The target is a bacterial TRASH domain-containing protein.

Target sequence: MAAKKEKTCNLCGRKLPVSQFYTQKTSVGTTVYRSRCKECYRNVTKEYYWANRDMLLKRQRQQYKKRRPYLKNYYQTHREERLKYQREWYRKRRLKRADLAAQNEKEKAGAGGNS

Starting binder: NPMTLETMDAMLIYMIDQLDKDDPLAIEIRKILAEVRAAKNPSPERMAELAERVLVALRDFYESRQ

Structure prediction before any mutation:
């Protein structure tokens, strides 16, 4: 119903009709257009396929039931980024555990009544 | 590039858009997408599991479109 509108893709820079963008819901429930165009999504998907194609096809041919060889190779190729993600994930969990421990000490002090 | 939840979401949305709604592959991809969107701060092991499922779907997607 709305008049034809255009949006600029933040990756390829082209100004395209909004029909060339997928939508998503915001945190408040409204629907907005994504910032990348459908063609850029297509290119990302294609790039991931071609980057992994030999590994994926080799898994299909080998007949062995080792379900993770291509994932294992993928993660070894991206080792530094994976280790960065892993370190940040466990650091965040450590902070969350420390926060819970501090909250429990506060609750004991408030509930104890003797001290 | 390691596969982030954002990259997984992007590829899954694209693949769903290319498939008929009742295609068994599209049905599986919607299940994966729901898990990706429900994952809040996933462990490295859960990320690897999700990435594996996305890569398998990606293989099936391109093989089914040849």
């Amino acid at each position: 119903m709305a008049a034809k509108k255009e949006k600029t893709c933040n990756l390829c820079g082209r100004k395209l009709p909004v029909s060339q963008f997928y939508t998503q819901k915001t945190s408040v429930g409204t629907t907005v257009y994504r910032s990348r165009c459908k063609e850029c999504y297509r290119n990302v998907t294609k790039e991931y396929y071609w980057a992994n194609r030999d590994m994926l096809l080799k898994r299909q041919r080998q007949q062995y039931k080792k379900r993770r060889p291509y994932l294992k190779n993928y993660y070894q190729t991206h080792r530094e980024e994976r280790l960065k993600y892993q370190r940040e994930w466990y650091r965040k969990r450590r902070l969350k555990r420390a926060d819970l421990a501090a909250q429990n000490e506060k609750e004991k002090a408030g509930a104890g009544g003797n001290s | 590039n390691p596969m982030t939840l954002e990259t997984m979401d992007a590829m899954l949305i694209y693949m769903i858009d290319q498939l008929d709604k009742d295609d068994p592959l599209a049905i599986e991809i919607r299940k994966i997408l729901a898990e990706v969107r429900a994952a809040k701060n996933p462990s490295p092991e859960r990320m690897a599991e999700l990435a594996e499922r996305v890569l398998v779907a990606l293989r099936d997607f391109y093989e089914s479109r040849q």

Every structure and binding effect described here is predicted by computation rather than measured.

## Step 1: I13Y/S43W

We begin with binder I13, which rests against target Y22, and S43, a loop residue with no steady partner. What I13Y/S43W produces is weaker predicted binding, so the starting design remains the incumbent.

The tyrosine reaches target Y22 and R34 and hydrogen-bonds to the T23 backbone, while the tryptophan finds no partner. The binder also shifts, so the added bulk may disturb the fit.

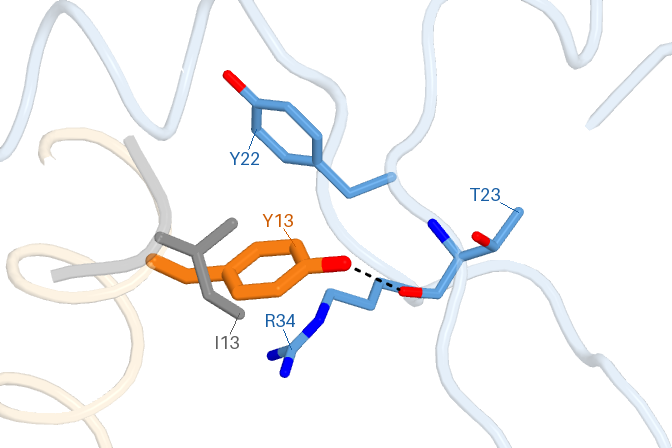
I13Y beside target Y22, T23 and R34, with the old side chain gray, the new one orange and target residues blue. Here and below, any dashes link polar atoms that lie close in one sampled model; only those that persist from model to model count as bonds in the text.

## Step 2: D20P/E63Q

Binder D20 sits in a loop without lasting contact, and E63 grazes target L57. Carrying D20P/E63Q, the modelled complex appears more stable and becomes the incumbent.

The proline lies against target Y85, and the glutamine brushes L57 and Q60. In a shifted pose, binder Y14 hydrogen-bonds to target Y90 and binder D17 to target W89, though binder N1 loses its backbone bond to target Y48. Proline may stiffen the loop while offering Y85 a nonpolar surface.

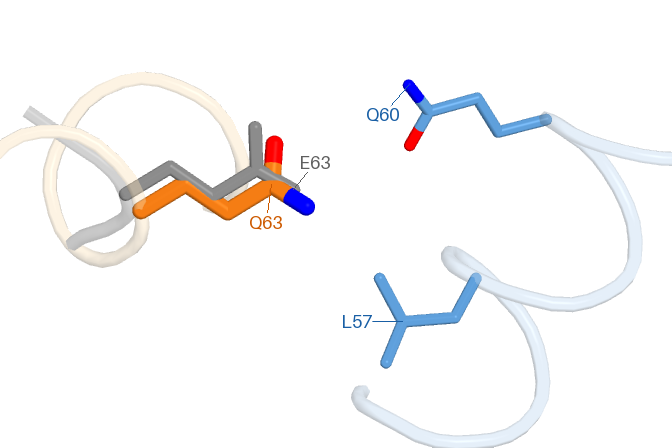
E63Q near target L57 and Q60, with the old binder laid onto the new pose.

## Step 3: M3F/R65L

Binder M3 leans on target Y48, while R65 skims target R79, L83 and Q86. Per the model, M3F/R65L probably lowers affinity sharply.

The phenylalanine hardly reaches Y48, the leucine settles against Q86, and binder D60 loses a salt bridge to target R68. These modest differences do not readily explain so large a drop.

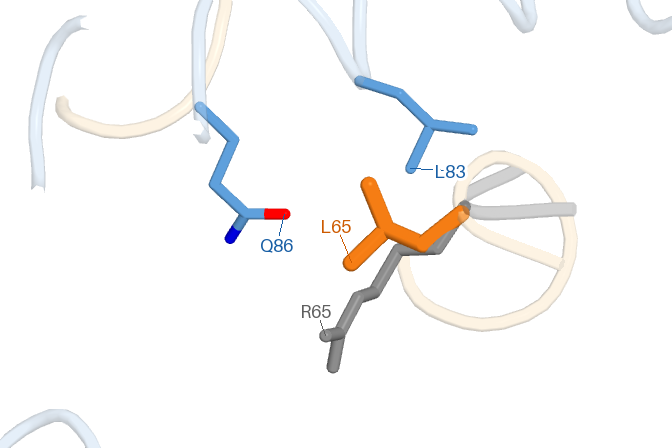
R65L with target L83 and Q86.

## Step 4: M3I/R59T/S64D

Again we change binder M3, beside target Y48. In the third helix, binder R59 touches target L56 and Q60, and binder S64 meets target Y75 and hydrogen-bonds to R82. The predicted outcome of M3I/R59T/S64D is a loss of binding.

The isoleucine leaves Y48, the threonine keeps only Q60, and the aspartate loses the R82 bond. The hydrogen bonds to target W89 and Y90 also go. A few contacts form elsewhere, but apparently too few to compensate.

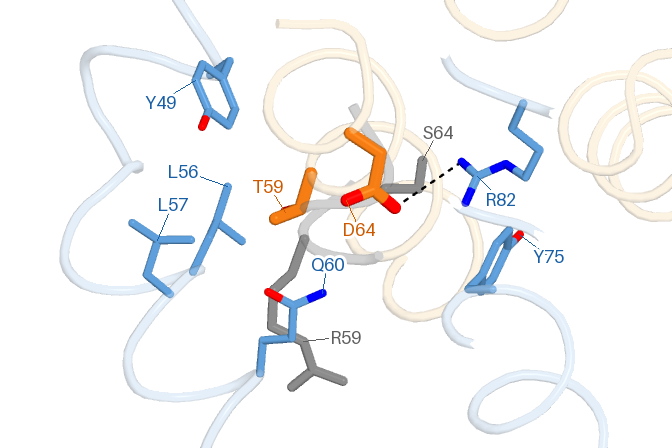
R59T/S64D among target Y49, L56, L57, Q60, Y75 and R82.

## Step 5: M11I/R37K/R59L

Binder M11 nestles against target T45 and Y48, binder R37 sits near the like-charged target R34, and binder R59 touches target L56 and Q60. The predicted verdict on M11I/R37K/R59L is a gain, and we have a new incumbent.

The isoleucine keeps both partners, the lysine still faces a like charge, and the leucine adds target L57. A hydrophobic side chain plausibly suits those two target leucines better than arginine, though the three changes cannot be separated.

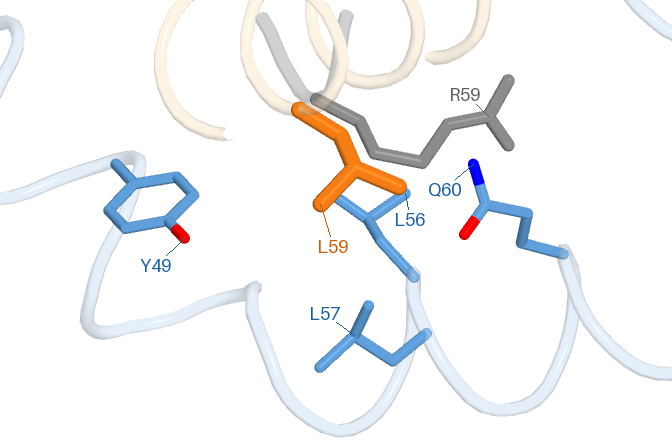
R59L with target Y49, L56, L57 and Q60.

## Step 6: N1Q/D9E

Binder N1 now has no regular partner, and D9 forms a salt bridge with target R34. What N1Q/D9E produces is tighter predicted binding, so both changes carry forward.

The glutamine just reaches target Y48, and the glutamate keeps the bridge. Glutamate's longer reach and greater liking for helices may help, but the contacts alone say little.

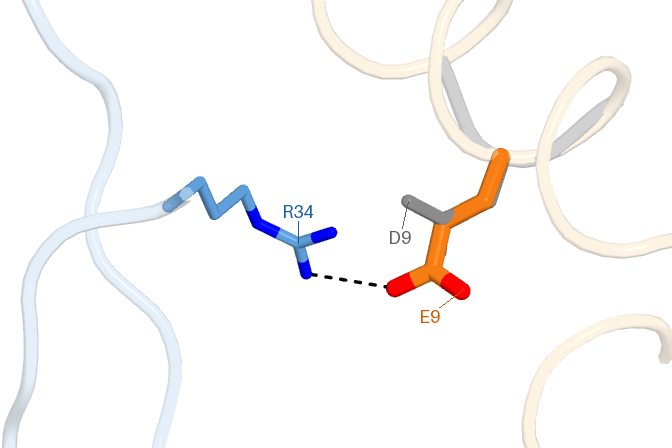
D9E beside target R34.

## Step 7: D17N/E52G

Binder D17 lies on target Y22 and hydrogen-bonds to both Y22 and W89, while binder E52 pairs with target R59. Carrying D17N/E52G, the modelled complex appears less stable than the incumbent.

The asparagine still touches Y22 but makes neither bond, the glycine contacts nothing, and the pose moves. Binder Q18 picks up a bond to Y22. A neutral amide is a weaker acceptor than a carboxylate, and glycine may also loosen the helix.

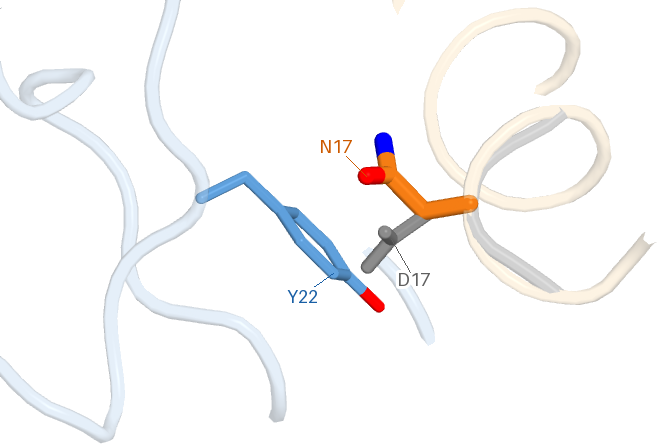
D17N near target Y22, with the old binder laid onto the new pose.

## Step 8: Y14K/D23E/Y62M

Binder Y14 covers target Y41, R42 and T45; binder D23 pairs with target R82; and binder Y62 rests on target K46 and Y49. Per the model, Y14K/D23E/Y62M probably cuts affinity drastically.

The binder can no longer be placed reliably, so we have no new contacts to read. Removing two broad aromatic surfaces at once is a likely cause, particularly with lysine introduced near target R42.

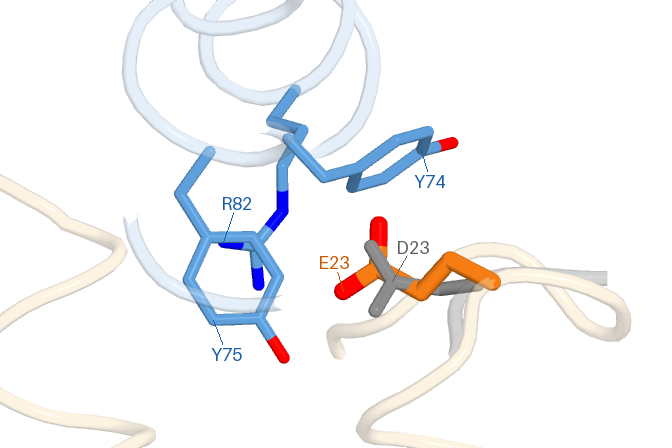
D23E with target Y74, Y75 and R82, the variant laid onto the earlier design's pose.

## Step 9: Y14W/R65V

We return to binder Y14, against target Y41, R42 and T45, and to R65, which skims target Q86 and Y90. The predicted outcome of Y14W/R65V is no real change in binding, and the incumbent stays.

Tryptophan keeps all three partners, and valine touches Q86. Position 14 seems to accept another aromatic ring, with no evident reward for a larger one.

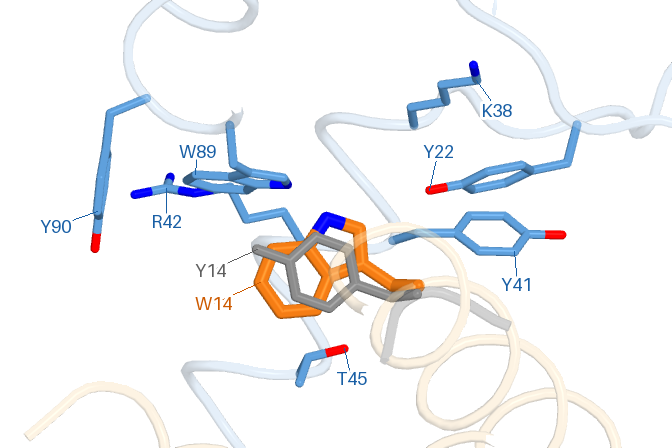
Y14W surrounded by target Y22, K38, Y41, R42, T45, W89 and Y90.

## Step 10: A10G/P24Y/S64P

Binder A10 sits against target Y41, binder P24 against target Y74, and binder S64 against target Y75, with its bond to R82. For A10G/P24Y/S64P, the computed verdict is a loss.

The glycine only grazes target R34 and Y41, and the other two positions lose their partners, despite some new packing elsewhere. Glycine and proline both tend to destabilize helices, which could add to the cost.

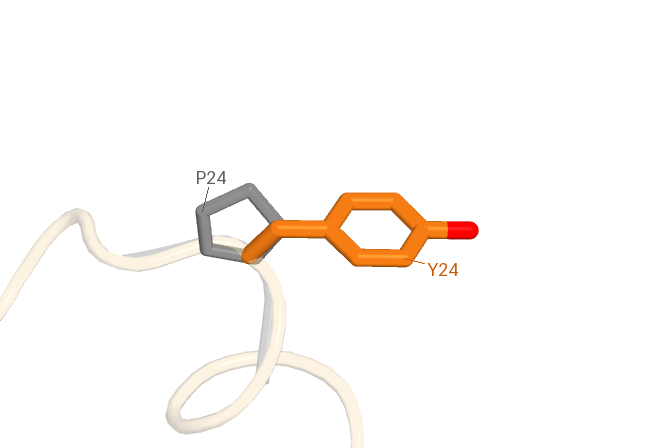
P24Y, with the old binder laid onto the new pose and no target residue close enough to draw.

## Step 11: M3R/E52M

Binder M3 leans on target Y48, and E52 bridges to target R59. What M3R/E52M produces is essentially unaltered predicted binding, so we keep the incumbent.

The arginine has no steady contact, while the methionine lies along target M55 and R59, perhaps substituting packing for the salt bridge. Binder P20 leaves target Y85, and binder D23 leaves target R82. Apparently none of these lost contacts is indispensable.

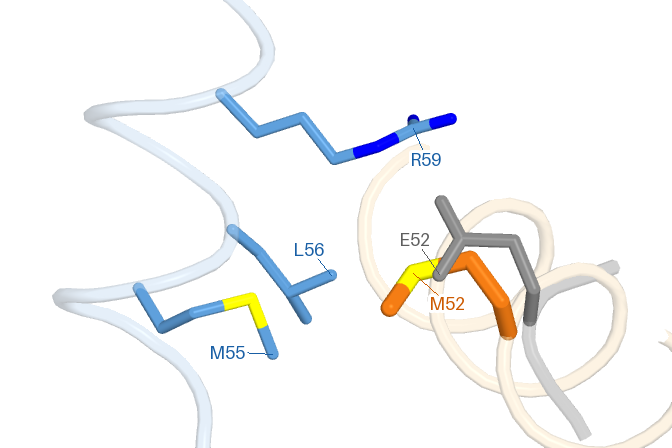
E52M with target M55, L56 and R59.

## Step 12: I13M/P24K

Binder I13 touches both target Y22 and Y41, and P24 rests on target Y74. Carrying I13M/P24K, the modelled complex appears far less stable than the incumbent.

The methionine keeps only Y22. The lysine still meets Y74, but the neighboring bridge from binder D23 to target R82 breaks. Branched isoleucine may fit the two tyrosines better, and losing proline may loosen the start of the second helix.

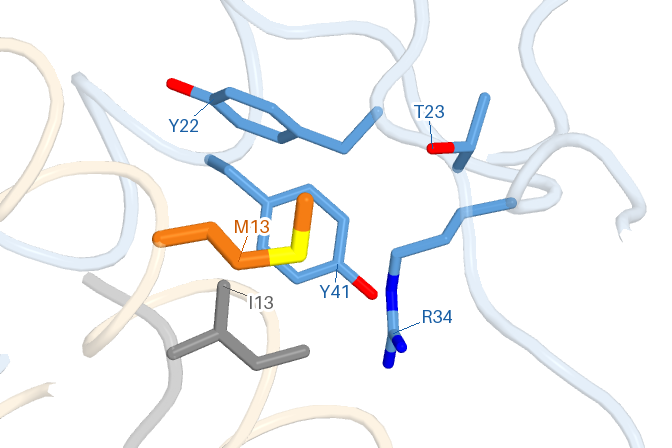
I13M with target Y22, T23, R34 and Y41.

## Step 13: E9K/D23Y

Binder E9 and D23 form salt bridges with target R34 and R82, respectively. Per the model, E9K/D23Y probably lowers affinity a great deal.

Neither replacement finds a partner, and binder P20 comes off target Y85. Since step 11 tolerates losing the R82 bridge, the charge reversal near R34 is the stronger suspect, though it is not tested alone.

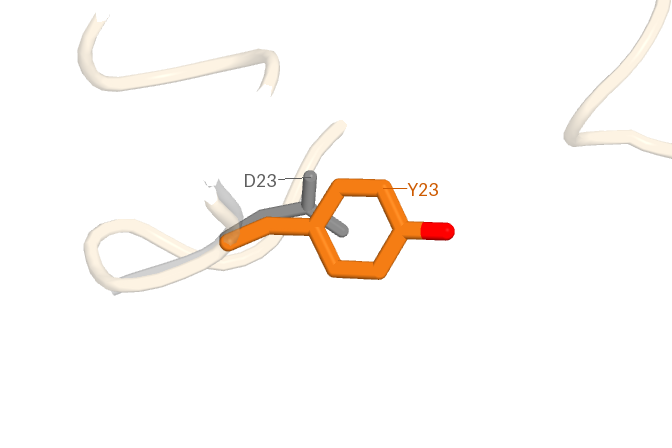
D23Y, with the old binder laid onto the new pose and no target residue near enough to show.

## Step 14: D17T/D23N

Binder D17 hydrogen-bonds to target Y22 and W89, and D23 pairs with target R82. The predicted outcome of D17T/D23N is a loss of binding.

The threonine touches Y22 without either bond, and the asparagine makes no lasting contact. The pose shifts, taking binder I13 off Y22 and binder P20 off target Y85. As in step 7, the carboxylate at 17 seems to help hold the binder in register.

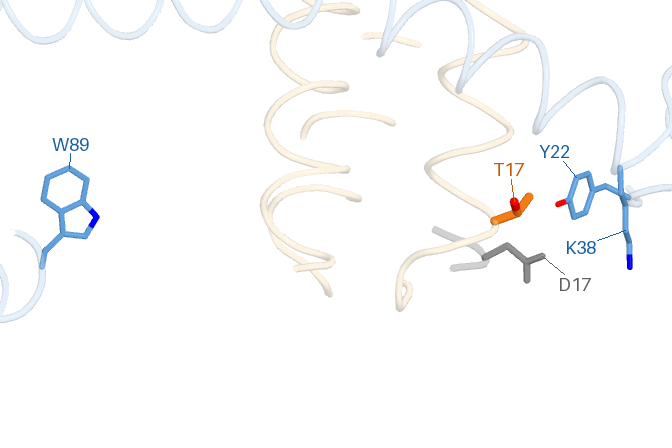
D17T with target Y22, K38 and W89.

## Step 15: E9R/L58I/Y62P

Binder E9 pairs with target R34, binder L58 lies on target Y48 and Y49, and binder Y62 on target K46 and Y49. The predicted verdict on E9R/L58I/Y62P is a heavy loss.

No dependable binding pose emerges. Arginine could repel R34, while proline removes an aromatic ring and probably distorts the third helix. The isoleucine's share is unknown.

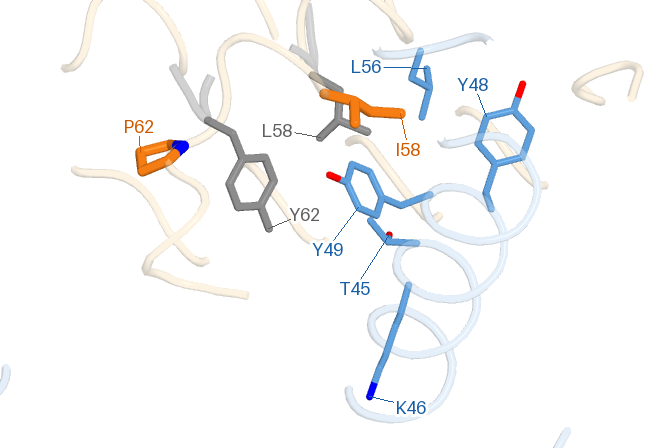
L58I/Y62P with target T45, K46, Y48, Y49 and L56.

## Step 16: A10P/P20D

Binder A10 touches target Y41, and P20 touches target Y85. What A10P/P20D produces is weaker predicted binding.

The new proline still meets Y41, but the restored aspartate has no partner, the pose moves, and the bridge to target R82 disappears. Proline may strain the first helix, and reverting position 20 may undo part of step 2's gain.

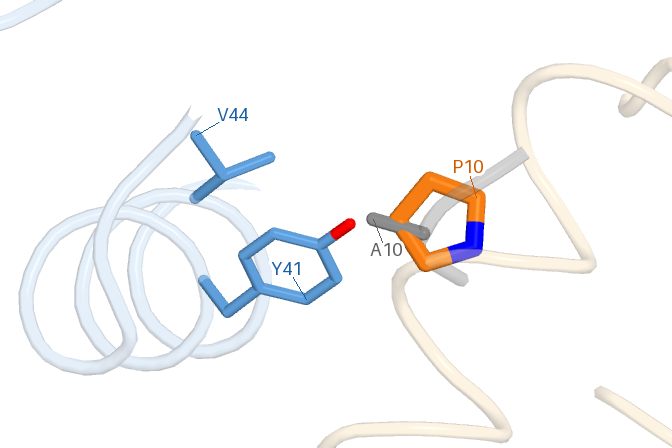
A10P beside target Y41 and V44.

## Step 17: I13E/D60W

Binder I13 sits against target Y22 and Y41, while binder D60 brushes target R67, L71 and Y75. Carrying I13E/D60W, the modelled complex appears much less stable than the incumbent.

The glutamate gains a salt bridge to target R34 but abandons both tyrosines, and the tryptophan merely grazes target Q60 and Y75. Binder Y14 also loses Y41, and binder P20 loses target Y85. Another charge pair seems poor compensation for that packing.

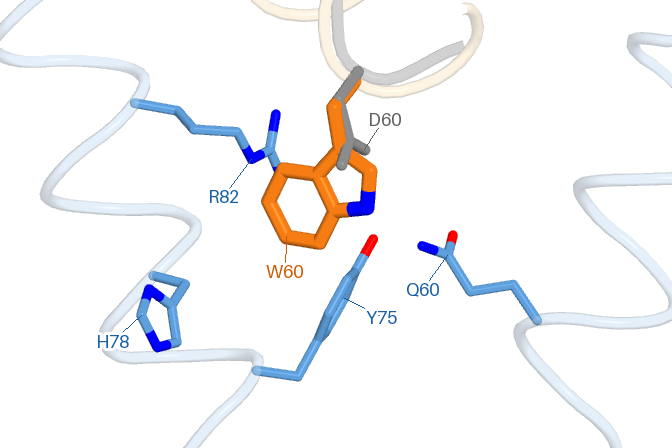
D60W with target Q60, Y75, H78 and R82.

## What this target wants

The best design is the incumbent from step 6, carrying N1Q/D9E/M11I/D20P/R37K/R59L/E63Q. It is predicted to bind far better than the start, with a confidently modelled interface.

Final binder: QPMTLETMEAILIYMIDQLPKDDPLAIEIRKILAEVKAAKNPSPERMAELAERVLVALLDFYQSRQ

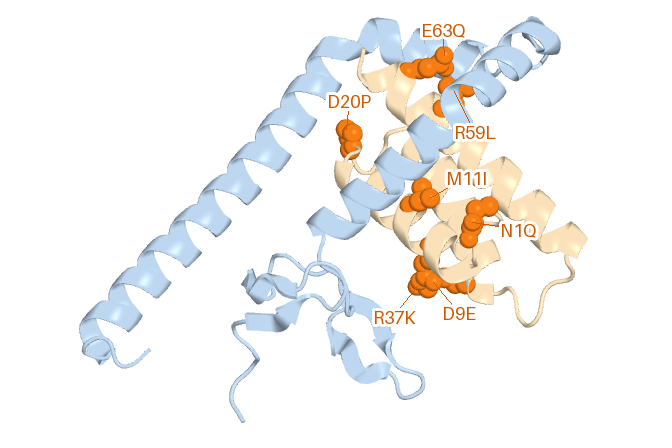
The final complex, with the target pale blue, the binder pale orange and side chains that differ from the start as orange spheres.

Because changes always come in groups, each preference is an inference. On the binder's first helix, the predictions favor alanine at 10 and isoleucine at 11 and 13, against target Y22, Y41, T45 and Y48, with an aromatic ring at 14. They favor acids at 9, for target R34, and at 17, for target Y22 and W89.

On the third helix, they favor leucine at 58 and tyrosine at 62 around target Y49, leucine at 59 against target L56 and L57, and glutamine at 63 for target Q60. Serine at 64 suits target Y75 and R82. Between these helices, prolines at 20 and 24 meet target Y85 and Y74, with aspartate at 23 a supporting partner for R82. Binder positions 3, 52 and 65 tolerate some substitutions, though not in every combination.

The predictions argue against positive charge at 9, giving up the acid at 17, replacing isoleucine at 13, stripping the rings from 14 and 62, and putting glycine or proline inside the contacting helices.